The target is a Beta-Ig-H3/fasciclin protein from the diatom Nitzschia inconspicua, and the sequence shown may be a single domain of it. The binder is a nanobody of 121 residues. Every structure and binding outcome described here is computed, and none has been measured.

Target: MRFFNTVASSFFVATIFLVSSLPAYAQSVFDVISNDPQLTILRTYLATTPGLTNRLRSSTDITIFAPTNQAFANVANVDLSRGQIAQILRYHFVPSGEFLASDISDGLQLRSAFQSERLNFQVNSTGVFVNNFSQVVQPNMMASNGVIHKIGNTPALPRTILAALNR

Starting nanobody: QVQLVESGGGLVQAGGSLRLSCAASGFTGKVWRMEWYRQAPGKEREGVALIFPNGHGTRYADSVKGRFTISRDNAKNTVYLQMNSLKPEDTAVYYCNVRERFKGGKTRDYWGQGTQVTVSA

The predicted pose of the binder on its target:
Amino acid sequence: MRFFNTVASSFFVATIFLVSSLPAYAQSVFDVISNDPQLTILRTYLATTPGLTNRLRSSTDITIFAPTNQAFANVANVDLSRGQIAQILRYHFVPSGEFLASDISDGLQLRSAFQSERLNFQVNSTGVFVNNFSQVVQPNMMASNGVIHKIGNTPALPRTILAALNR
Amino acid sequence: QVQLVESGGGLVQAGGSLRLSCAASGFTGKVWRMEWYRQAPGKEREGVALIFPNGHGTRYADSVKGRFTISRDNAKNTVYLQMNSLKPEDTAVYYCNVRERFKGGKTRDYWGQGTQVTVSA
């Protein structure tokens, strides 16, 4: 953007703020999630988490580990508050970079958007796992501003929620 | 110093074809996704086509699907846009955009100067 402003900084600046035509292919992480039929429960929770939703739309170089509808179904009997759900959603969001599956090596740790709590990765012949248990089932869903990895068996839970459930 | 050199624009009659090229050089990181954008006079810049590394992912604006094909030569860090069945509505300055990836999940975007495509009725 600045690259084109250097030659004609006042060029055509009639100050008319033309509505940006979002290209049909330039879907944000939020748009990709919103259009995926396996992620409808996640979309519902995001609708009530506007701070995170805005980051998924507009931040750059981001990664989200998106629990599928099946992953949420597998924890449906856990009595999670709305606040705990929001914490789980932020825990699945890595705001510091766009990490493709090939960037995830065994033993990697990445800071989440939930209090910078770490996600710990294991990679072996059976797959890519978060915290030894939550499995990536569909990696590398590319968006304009980042990448999405689907989690198929269960969401990852931050330590505070794990502690609360084990008490 | 990263350089992007666009070529292949020009004047063509409706129904004709053009092939745009964008040669990219000077990267220290990995050359990642490559894109074509266009901007017609008085309009906002819009995305036209995108290609990810390894040739497994392309995306197109609805207005160009079936007529335009994006491709890349990774050895030359060059992206191409084959434009067939051109319409007067395709008249615009076409820009390439190249994203560089670095370790740690960071990226940087670079833009070309643009090449004019004019489609006469």

Numbering runs sequentially along each chain, without an antibody numbering scheme. The site on the target is built largely from loops. Its polar side includes D61 and the stretch from S96 to D103, while Y25 and the segment around M142 and S144 form the rest. Each mutant is compared with the incumbent, the best design so far, which at first is the starting nanobody.

## Mutant 1: R101→M and T107→H

With these two CDR3 replacements, predicted affinity decreases. In the incumbent, R101 forms salt bridges with target E98 and D103, hydrogen-bonds to the E98 backbone and rests against L100. Binder T107 hydrogen-bonds to target D61. Methionine has no charge and histidine is bulkier than threonine, so either change could be why no reliable pose emerges.

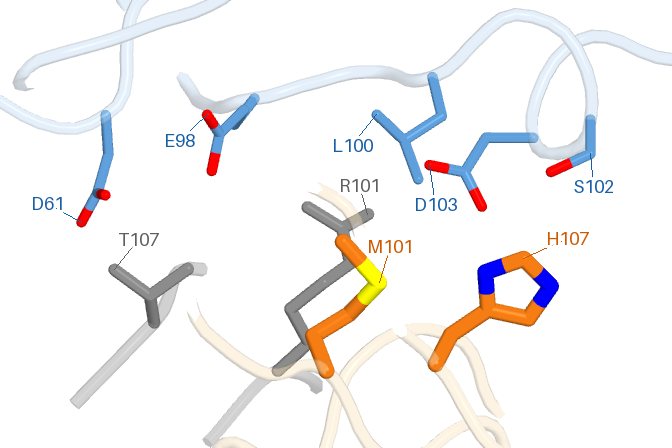
R101→M and T107→H near target D61, E98, L100 and D103, with old side chains gray, new ones orange and target residues blue. Throughout, dashed lines are the polar contacts of just the one model drawn; the text counts only contacts that most of the models share.

## Mutant 2: R101→K

Lysine at CDR3 position 101 makes the modelled interaction weaker, and the complex cannot be placed with confidence. Since the positive charge is retained, charge alone seems insufficient. Arginine's longer reach and flat guanidinium group probably help it engage target E98 and D103 together.

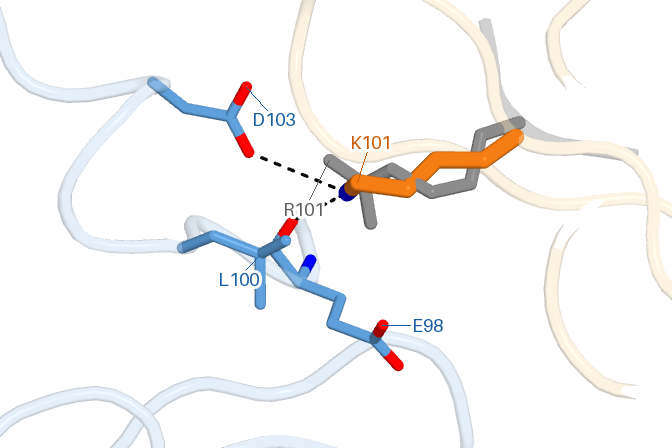
R101→K beside target E98, L100 and D103.

## Mutant 3: F52→L and K106→R

This pair, in CDR2 and CDR3 respectively, is strongly disfavored by the calculation. In the incumbent, F52 lies against target M142, and K106 hydrogen-bonds to the backbone of target S96. The mutant has no dependable pose, and this comparison cannot separate the two replacements.

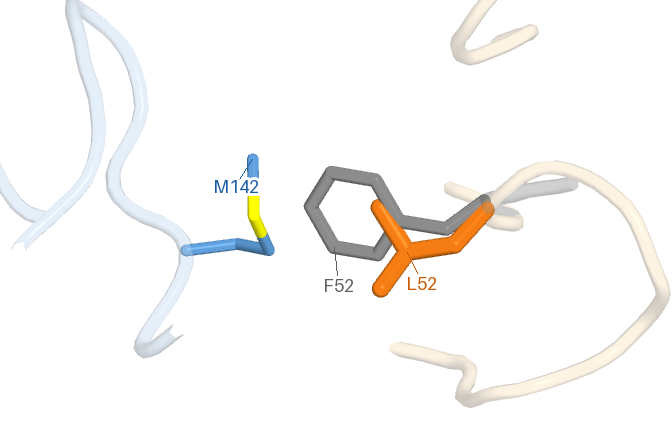
F52→L near target M142, with the mutant superimposed on the earlier pose.

## Mutant 4: R101→S and T107→I

The predicted effect of these CDR3 replacements is strongly negative. Serine is too short and uncharged to reproduce the salt bridges of R101, while isoleucine lacks the hydroxyl that T107 can offer target D61. Either loss may contribute, and the binding geometry is left uncertain.

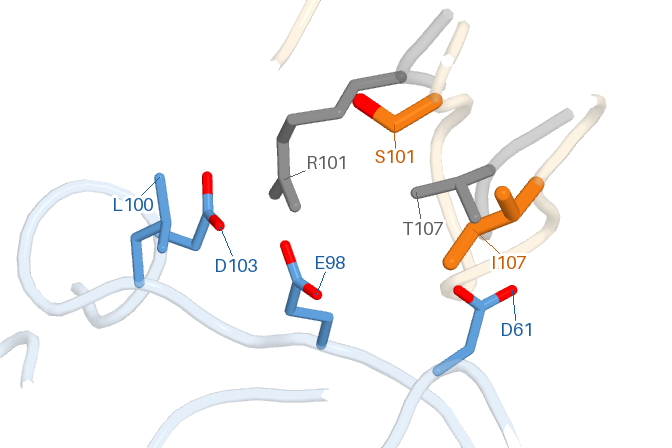
R101→S and T107→I superimposed on the earlier pose, with target D61, E98, L100 and D103.

## Mutant 5: F52→L

When this CDR2 replacement is made alone, predicted affinity decreases sharply. No trustworthy pose remains, so F52→L could by itself account for mutant 3. Aromatic rings pair well with methionine, and the smaller, branched leucine presumably cannot cover target M142 in the same way.

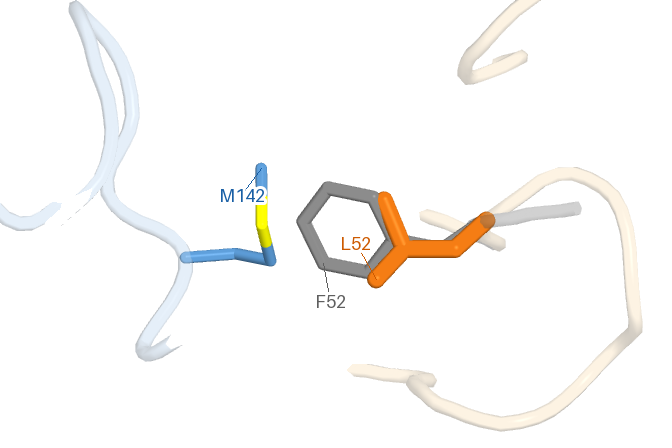
F52→L and target M142, shown in the earlier pose.

## Mutant 6: I51→L and K106→E

Changing these CDR2 and CDR3 residues makes the modelled interaction much weaker. I51 has no lasting contact with the target, whereas K106 bonds to the S96 backbone. A glutamate near target D61 and E98 could be repelled, but without a settled pose or separate mutants, a disturbance of CDR2 is also possible.

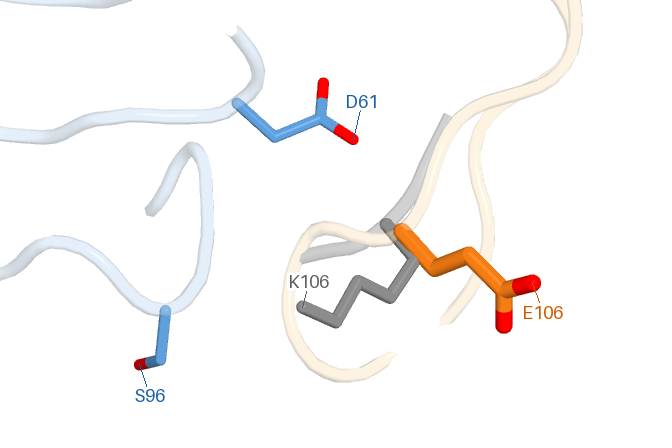
K106→E superimposed on the earlier pose, beside target D61 and S96.

## Mutant 7: G104→S

Serine at this CDR3 position leaves predicted affinity essentially unchanged. The glycine only grazes target S96, G97 and F99, and the serine brushes F99 alone. The salt bridge from binder R101 to target E98 disappears, suggesting that this particular link is dispensable. The incumbent stays.

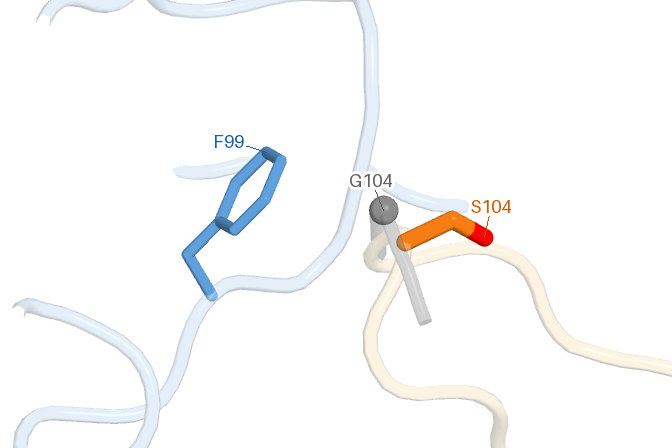
G104→S next to target F99.

## Mutant 8: G47→I and L50→S

The calculation strongly disfavors this combination of framework and CDR2 replacements. G47 sits at the edge of target P23 and Y25, and L50 leans on Y25. Isoleucine may crowd that space, or serine may remove useful nonpolar surface. No convincing pose is available to decide between them.

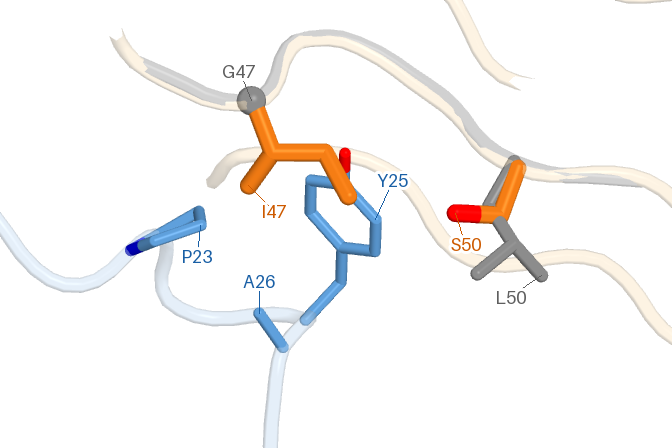
G47→I and L50→S laid onto the earlier pose, with target P23, Y25 and A26.

## Mutant 9: K106→R and D109→S

These CDR3 replacements have a positive predicted effect, and the mutant becomes the incumbent. R106 gives up lysine's hydrogen bond to target S96 and makes only glancing contacts, while position 109 has no persistent contact before or after.

The nanobody shifts, however. Its R33 gains a salt bridge with target E98 and a hydrogen bond to the G146 backbone, and its F52 reaches A143. Binder W32 and R59 lose contacts with M142, and R99 loses its bond to S144. The new fit may explain the gain, but neither replacement can be credited alone.

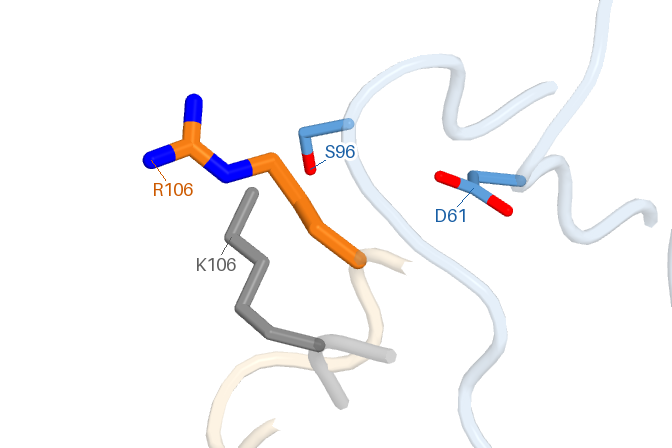
K106→R beside target D61 and S96.

## Mutant 10: G105→R

Arginine at CDR3 position 105 brings a large decrease in predicted affinity. The glycine forms a backbone-to-backbone hydrogen bond with target E98, whereas the arginine holds no stable contact. The pose moves, and although some packing appears elsewhere, binder R33 and F52 lose their hold on target A143. Glycine's small size and backbone freedom probably permit the close approach to E98.

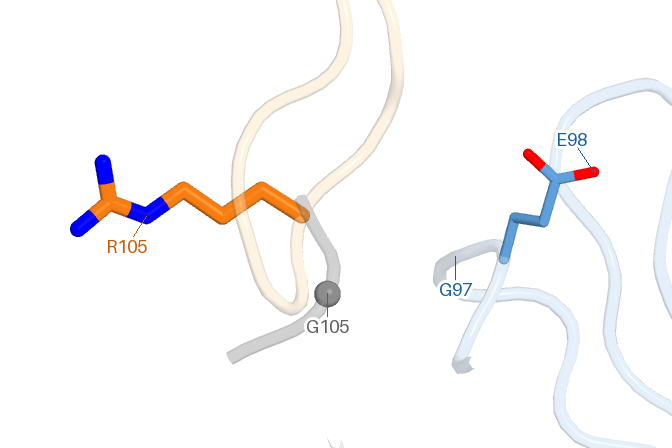
G105→R near target G97 and E98.

## Mutant 11: K30→E and R106→K

The modelled interaction gets stronger with this CDR1 and CDR3 pair, and both replacements are carried forward. The restored K106 nestles against target D61 and S96, which arginine only skimmed. Binder P53 also meets target M142, while R33 loses its bond to G146. Position 30 stays clear of the target. Closer packing is a plausible explanation, though a contribution from E30 cannot be excluded.

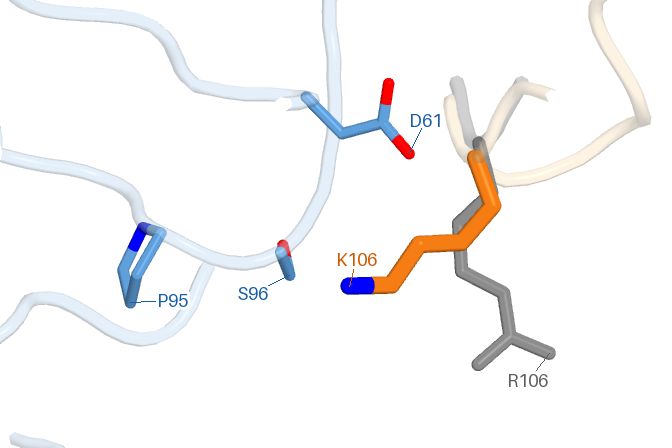
R106→K with target D61, P95 and S96.

## Mutant 12: R108→E

This charge reversal in CDR3 is favored by the calculation and joins the incumbent. Neither side chain makes sustained contact with the target, and binder R33 even loses a hydrogen bond to the backbone of target A143. The contacts do not explain the gain, which might arise from loop conformation or overall charge.

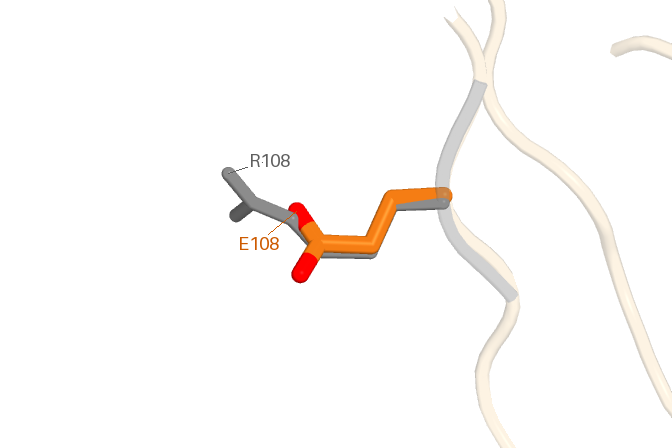
R108→E, with the earlier binder laid onto the new pose and no target residue close enough to draw.

## Mutant 13: K106→Y and T107→Y

With adjacent tyrosines in CDR3, predicted affinity decreases steeply. Both positions leave target D61: Y106 lies against N5, and Y107 just reaches L100 and D103. The displaced nanobody also loses the bond from G105 to target E98, along with the packing of F52 on A143 and R59 on Y25. The paired rings are probably too bulky for the original loop arrangement.

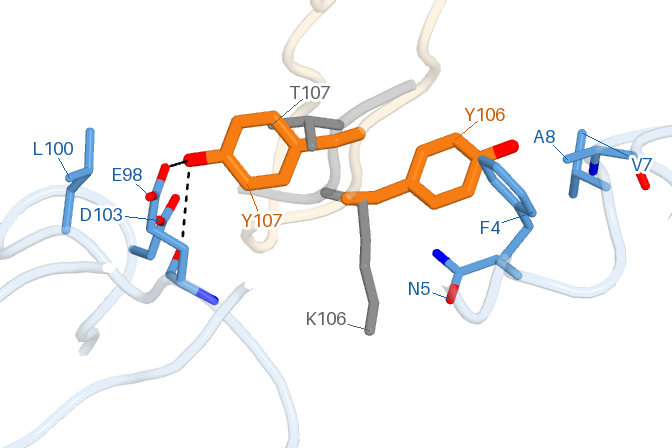
K106→Y and T107→Y, with the earlier binder laid onto the new pose, near target N5, E98, L100 and D103.

## Mutant 14: V48→M

Predicted affinity increases with this framework replacement, which is kept. Valine and methionine both lie at the fringe of target Y25, so the contacts offer no explanation. The longer side chain may adjust packing within the nanobody.

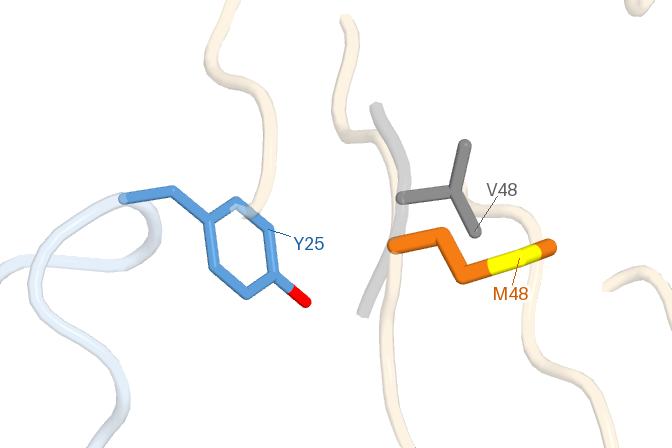
V48→M near target Y25.

## Mutant 15: R101→K and K106→G

The modelled interaction becomes far weaker after these CDR3 replacements. K101 keeps the salt bridge with target D103 but merely rests against E98, losing arginine's hydrogen bond to that backbone. G106 has no side chain to press against target D61 and S96. Farther away, binder R33, P53 and H56 lose packing with S144, M142 and N140, respectively. The result agrees with mutant 2, although the glycine may share responsibility.

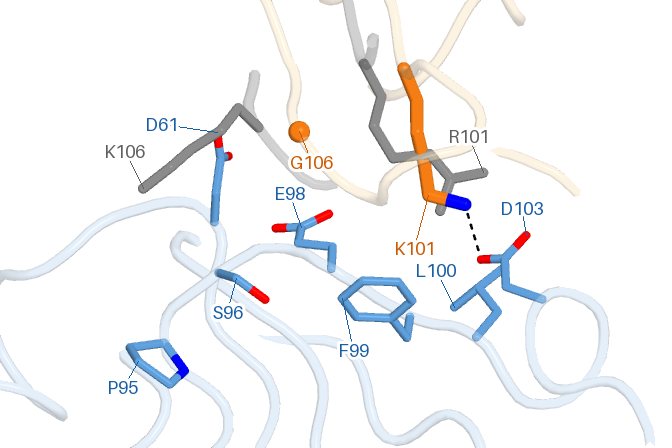
R101→K and K106→G among target D61, S96, E98, L100 and D103.

## The resulting design

The best design is mutant 14, which carries K30→E, V48→M, R108→E and D109→S, with lysine back at position 106. The calculation strongly favors it over the starting nanobody and models its interface with confidence.

Final nanobody: QVQLVESGGGLVQAGGSLRLSCAASGFTGEVWRMEWYRQAPGKEREGMALIFPNGHGTRYADSVKGRFTISRDNAKNTVYLQMNSLKPEDTAVYYCNVRERFKGGKTESYWGQGTQVTVSA

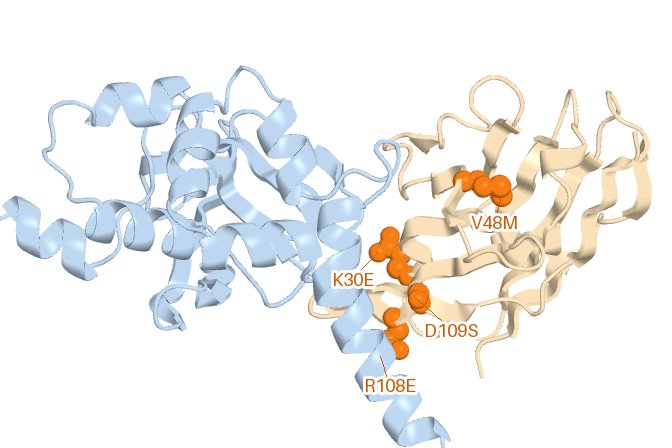
The whole final complex, with the target pale blue, the binder pale orange and side chains that differ from the start as orange spheres.

## What this target wants from a binder

Against the target's acidic side, the predictions favor a CDR3 with arginine at 101 to bridge D103 and the E98 backbone, and glycine at 105 for close backbone pairing. Lysine at 106 and a small hydrogen-bonding threonine at 107 suit target D61, although their individual contributions are not isolated. In CDR1, W32 and R33 also engage target E98, with R33 reaching S144 as well.

Around target M142, the predictions favor an aromatic ring at binder position 52, supported by P53 and H56. Binder R59 and A61 cover target Y25.

The changes to avoid are shortening R101, replacing F52 with leucine and putting a large side chain at 105. Paired tyrosines at 106 and 107 are also disfavored, as is G47→I combined with L50→S. All the retained replacements lie at positions with little or no target contact, so the predictions favor preserving the central side chains and varying their surroundings.